Scientist: The target is a tautomerase family protein from Paraburkholderia agricolaris.

Target sequence: MPIVTIQVTREGSKPGNDSVTADEKAQLIAGVSQLLFDLLNKPLEATFVVIEEVDIENWGWGGLPVELYRKQQRLKPS

Starting minibinder: SASLVDKILELLKKVLEHYKKVFGTGGDFTITIAVLDENNYRVEVIHIKLNGKLVSATVAVIMLDNGKVDPKSAKKLEKAIKEMKNQ

Predicted structure:
């Protein structure tokens, strides 16, 4: 049984969003399940998809909370 | 530009195409996709376990605006992870 876990920040995919929308989550669940069906012959009823929204302060990188890590690496807005 | 959904599904499709070539279509597997998506950059992490064993790990850092991607750092990490699996 395949299990796909998708972890994303709560900021979502668009400026001004506080979280990933319900429609985006539904599209992910359907799209992931269809890819496993099309490419790996996994039945839809055997596929599990888990989406976890993660607050930005809970993302770590380089041993730091990611917002602090970004500042130290000078990752700037365009 | 492409939506977060489109970017994740495109990434997963590429990963699964390579997975199929190496491991076939059988077995029980777990895929974890972690995406940090910011205004300025995106980090994508993909882990694939087959029968409880890590068989693939990929990290990409993508600047989302006029910044630069550091592909050397991402490739170096990806290579190191793959070498850990080839014992």

All structures and binding outcomes here are computed predictions, not assay measurements.

The first round makes L16R and E17S in the binder. What happens?

Colleague: Predicted binding is greatly reduced. Leu16 and Glu17, on the binder's first helix, both touch target Leu39, and Leu16 also meets target Leu36. The variant cannot be placed reliably, perhaps because arginine brings charge into this hydrophobic patch. The start remains the working design.

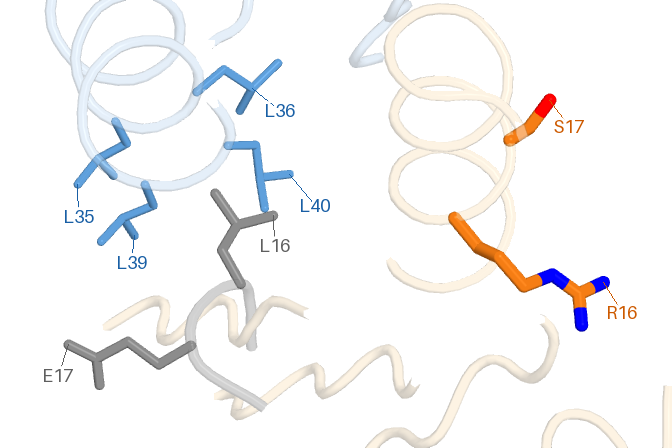
L16R and E17S are overlaid on the earlier pose, with old side chains gray, new ones orange, and target Leu35, Leu36, Leu39 and Leu40 blue. The close-ups each come from a single predicted structure, whose polar contacts are dashed; the text follows the consensus of the predictions, so the two can differ.

Scientist: What about the loop edits G27E and N66L?

Colleague: Predicted binding is essentially unchanged, and neither is kept. Binder position 27 hydrogen-bonds to target Lys42 through its backbone, which glutamate also supplies. Position 66 makes no lasting target contact either way.

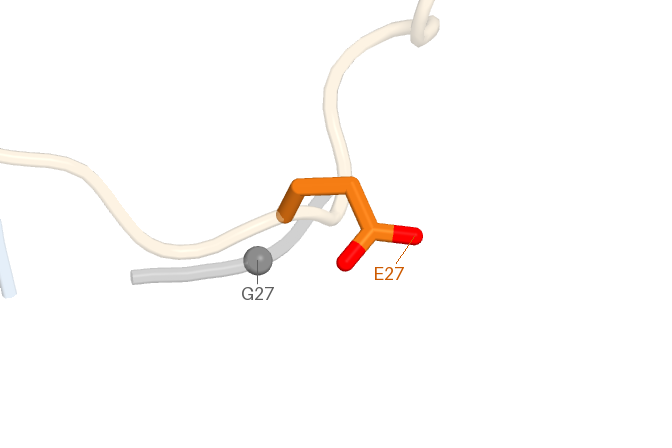
G27E is shown, with no target residue close enough to draw.

Scientist: And I31Y with N40Q?

Colleague: These strand edits are expected to reduce affinity and are dropped. Binder Tyr31 retains isoleucine's backbone bonds to target Ile3 and Thr5 and its contact with Val4, while binder position 40 remains unengaged. The contacts don't explain the decline.

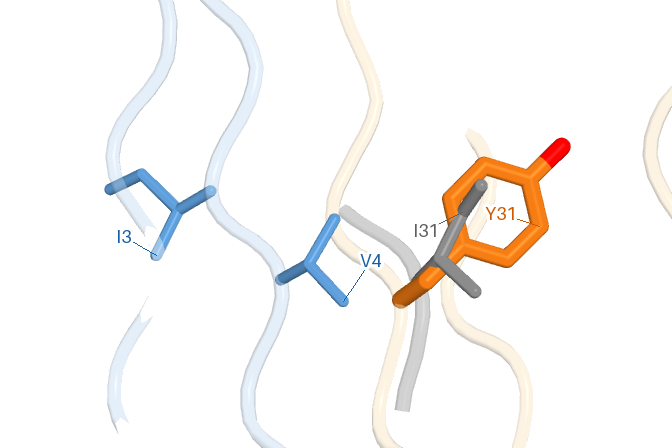
I31Y appears beside target Ile3 and Val4.

Scientist: How do L4Q and T25I fare?

Colleague: The modelled interaction gets stronger, and both enter the working design. In the binder's helix, Gln4 keeps target Gly12 but loses Ser13. In its loop, Ile25 keeps target Leu40 but loses the backbone bond to Lys42. Gains elsewhere may compensate, including a salt bridge from binder Asp37 to target Arg70, but neither edit can be credited alone.

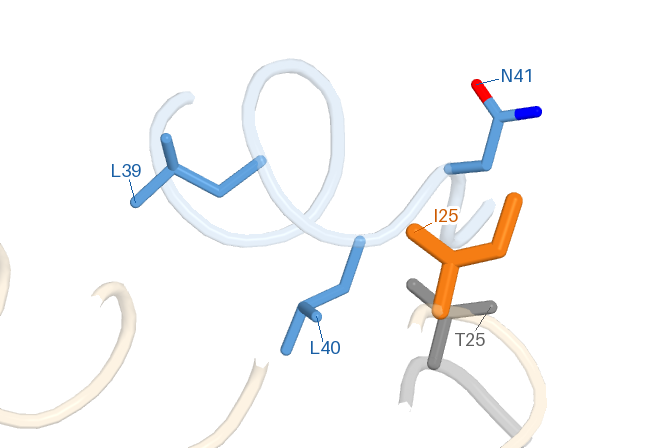
T25I is shown with target Leu39, Leu40 and Asn41.

Scientist: What do E17R and F29Y do?

Colleague: They are predicted to be harmful and are discarded. Binder Arg17 still touches target Leu39, and the strand's Tyr29 still nestles among target Pro2, Leu36, Leu40 and Lys42. Burying tyrosine's hydroxyl may be costly, though the unchanged contacts don't establish that.

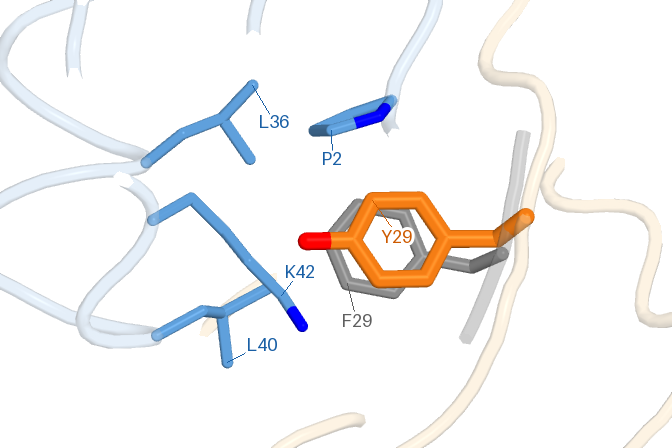
F29Y appears among target Pro2, Leu36, Leu40 and Lys42.

Scientist: And the round with K13V and I31R?

Colleague: Expected affinity falls sharply, so neither stays. Binder Lys13 lies against target Leu35, and binder Ile31 against target Val4, but the variant has no dependable pose. Arginine may be poorly tolerated beside that nonpolar side chain.

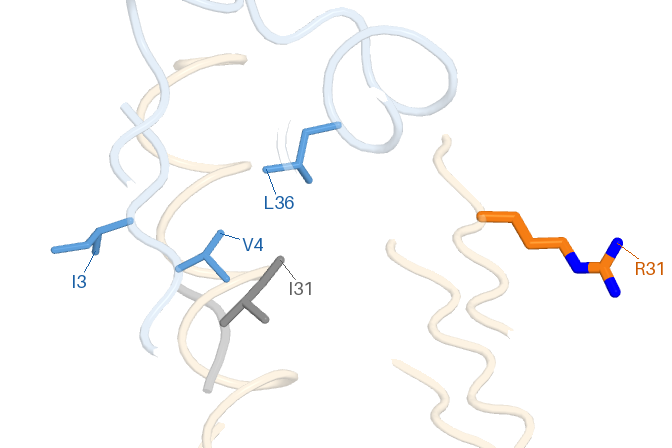
I31R is overlaid on the earlier pose near target Ile3, Val4 and Leu36.

Scientist: What comes of I25W with L36H?

Colleague: The modelled interaction gets much weaker, and the working design stands. Binder Ile25 touches target Leu40, while Leu36, on the binder's first strand, meets target Trp59, Trp61, Val66 and Arg70. The variant's placement is uncertain; tryptophan's bulk or histidine's polarity could be responsible.

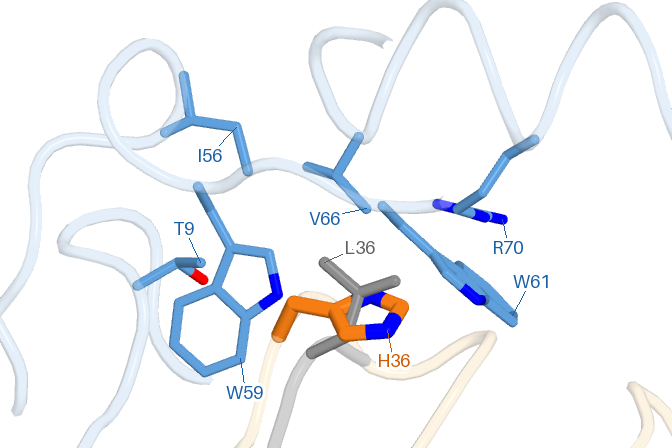
L36H is shown with target Thr9, Ile56, Trp59, Trp61, Val66 and Arg70.

Scientist: How about T30W and A34M, on that strand?

Colleague: They are predicted to be harmless, without enough benefit to be kept. Binder position 30 still touches target Ile3, and position 34 target Trp59. The larger side chains find no new partners.

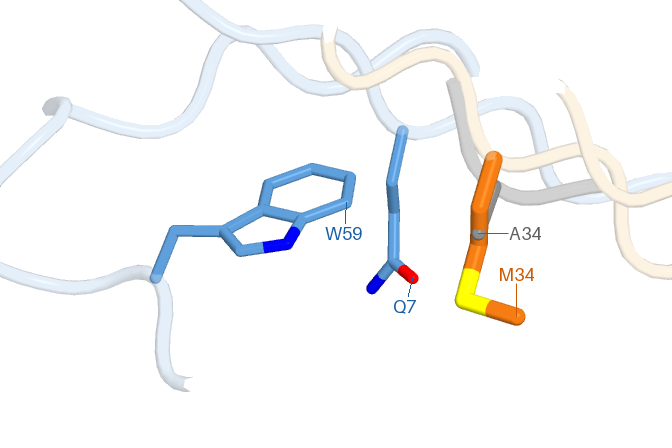
A34M appears beside target Gln7 and Trp59.

Scientist: What happens with A60P and D70E?

Colleague: Predicted binding is improved, and both are carried forward. Neither site, in the binder's third strand and a loop respectively, steadily touches the target before or after. Elsewhere, binder Ile8 gains target Ile6 and binder Thr32 gains target Thr5 and Gln7, while other contacts lapse. The effect is presumably indirect.

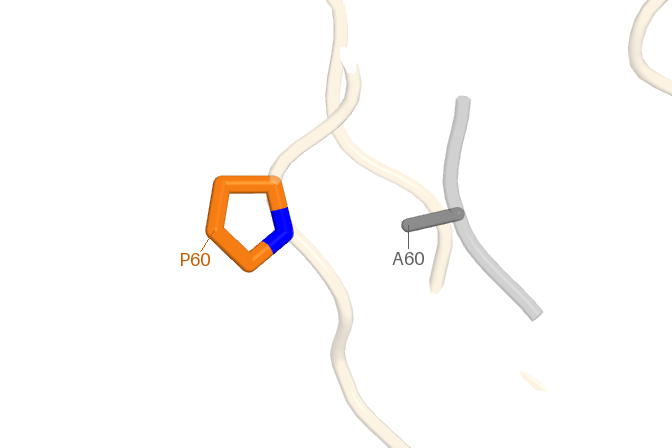
A60P is shown with the old binder overlaid on the new pose and no target residue near enough to draw.

Scientist: And Q4G with L9V?

Colleague: This pair is expected to reduce affinity greatly and is dropped. Binder Gly4 only grazes target Ser13, to whose backbone Gln4 now hydrogen-bonds. Binder Val9 keeps target Gly31 but loses leucine's contacts with Val32 and Leu35. Both replacements are shorter and less favorable in helices, so either could contribute.

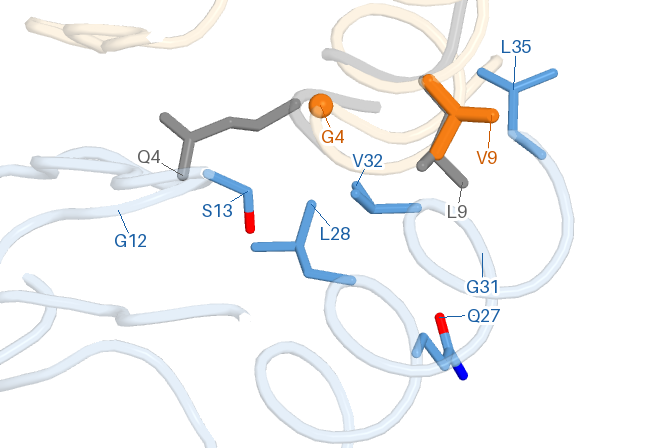
L9V and Q4G appear with target Gly12, Ser13, Gln27, Leu28, Gly31, Val32 and Leu35.

Scientist: How do K13Y and I33K fare?

Colleague: They are predicted to be very harmful, and neither is retained. Binder Lys13 rests on target Leu35, and binder Ile33 pairs its backbone with target Thr5 and Gln7. No convincing pose emerges for the variant. Losing a hydrophobic, strand-favoring isoleucine may undermine that pairing.

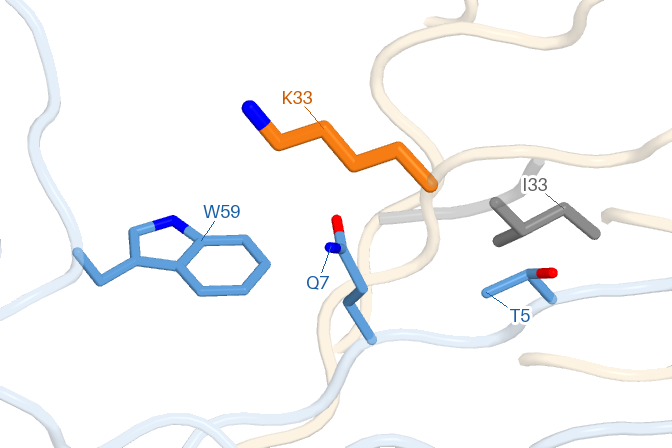
I33K is shown near target Thr5, Gln7 and Trp59.

Scientist: What about I31L and L36F?

Colleague: Predicted binding is much reduced, so the working design stays. Binder Leu31 keeps its backbone bonds. Binder Phe36 still meets target Trp59 and Trp61 but loses Leu36's current backbone bond to target Arg70, and the pose shifts. Shape seems to matter as well as hydrophobicity.

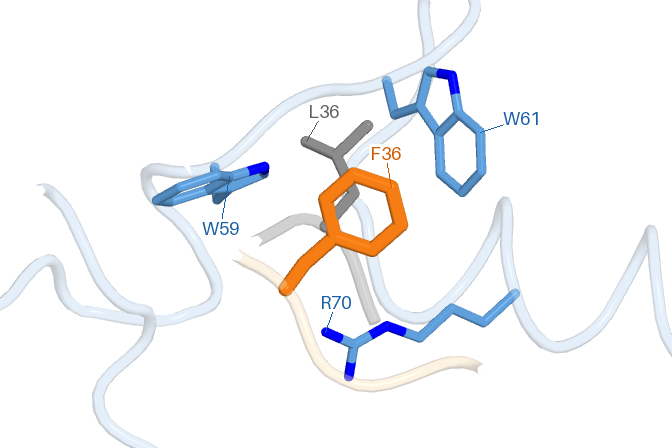
L36F appears with target Trp59, Trp61 and Arg70.

Scientist: And L12Y with I33H?

Colleague: The modelled interaction gets far weaker, and both are discarded. Binder Leu12 touches target Val32 and Leu35, whereas tyrosine trades Leu35 for target Ile6. Binder His33 keeps the backbone pairing. Either more polar ring might disturb the packing where helix and strand meet the target.

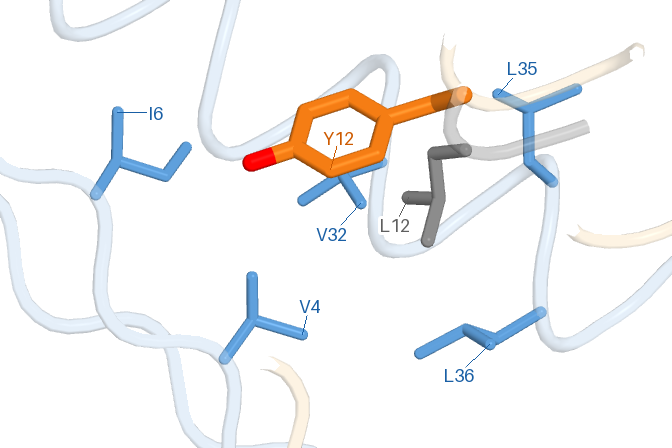
L12Y is shown among target Val4, Ile6, Val32, Leu35 and Leu36.

Scientist: What do T32F and D37F do?

Colleague: Expected affinity drops steeply, so neither is kept. On the binder's first strand, Phe32 keeps target Thr5 but loses Gln7. Binder Phe37 contacts target Glu11 and Gly12 instead of Trp61. These sites may prefer smaller, polar side chains, though the round cannot separate them.

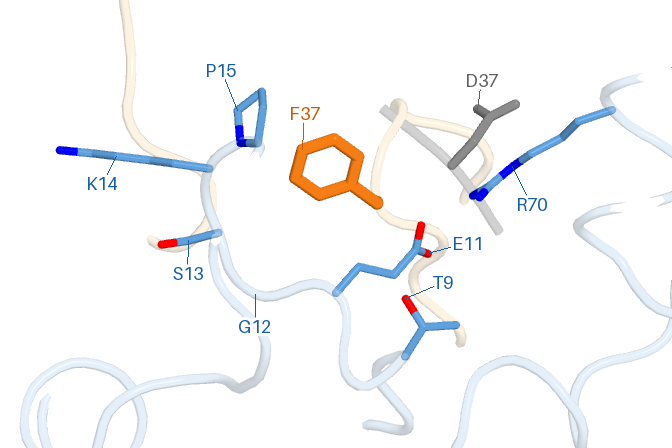
D37F appears with target Thr9, Glu11, Gly12, Ser13, Lys14, Pro15 and Arg70.

Scientist: How about I25T with E83K?

Colleague: Together they are expected to enhance affinity, and both join the working design. The restored binder Thr25 touches target Leu40 and bonds to Lys42, as Ile25 does by this stage. Position 83, in the binder's second helix, has no stable target contact either way. Binder Asp37 trades target Trp61 for a salt bridge with Arg70, which may help. Since opposite swaps at position 25 both accompany predicted gains, neither residue is clearly preferable.

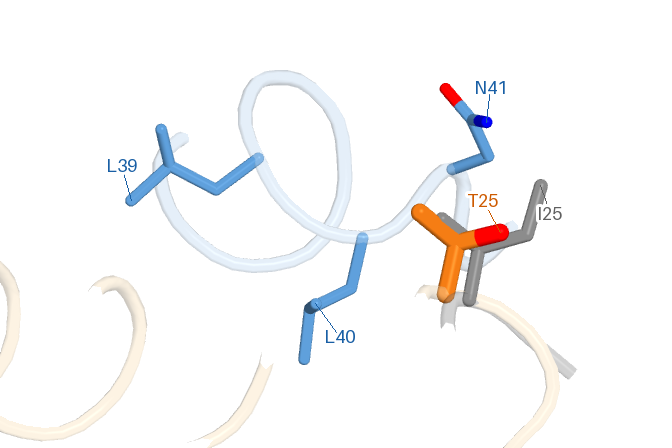
I25T is shown beside target Leu39, Leu40 and Asn41.

Scientist: And K20A with A34P?

Colleague: Predicted binding is sharply reduced, and both are dropped. Binder Lys20 hydrogen-bonds to the backbone of target Leu39 and leans on Leu40, whereas alanine scarcely reaches either. Binder Pro34 still touches target Trp59, but proline may distort the pairing strand.

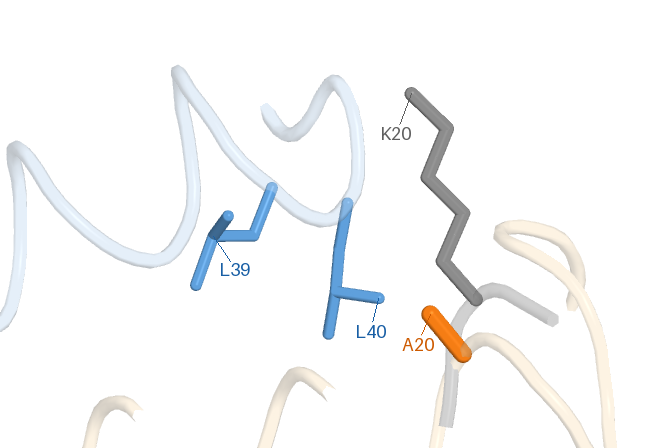
K20A appears beside target Leu39 and Leu40.

Scientist: Which design is best overall?

Colleague: The working design, carrying L4Q, A60P, D70E and E83K. Its predicted binding is greatly improved over the start, and its interface is modelled with confidence.

Final sequence: SASQVDKILELLKKVLEHYKKVFGTGGDFTITIAVLDENNYRVEVIHIKLNGKLVSATVPVIMLDNGKVEPKSAKKLEKAIKKMKNQ

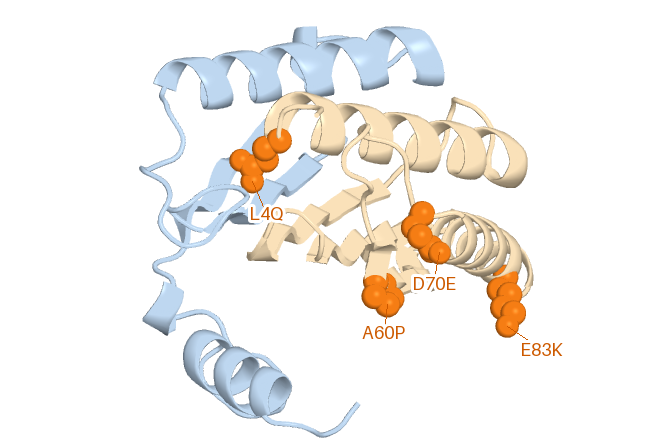
The whole final complex shows the target pale blue, the binder pale orange, and side chains differing from the start as orange spheres.

Scientist: So what does this target want from a binder?

Colleague: The predictions favor a hydrophobic helix face beside a pairing strand. Binder Val5, Ile8, Leu9, Leu12 and Leu16 cover the target helix around Leu28, Val32, Leu35 and Leu39. Binder Phe29 sits against target Pro2, Leu36 and Leu40, and the long binder Lys20 reaches the backbone of target Leu39.

Along the strand, they favor beta-branched binder Ile31, Ile33 and Val35, whose backbones pair with target Ile3, Thr5 and Gln7. Leucine at binder position 36 suits target Trp59 and Trp61, and aspartate at 37 complements target Arg70.

They disfavor putting charges or bulkier rings at those hydrophobic sites, shortening side chains that reach the target, and placing proline in the pairing strand. Because the edits come in pairs, each single-position preference remains an inference.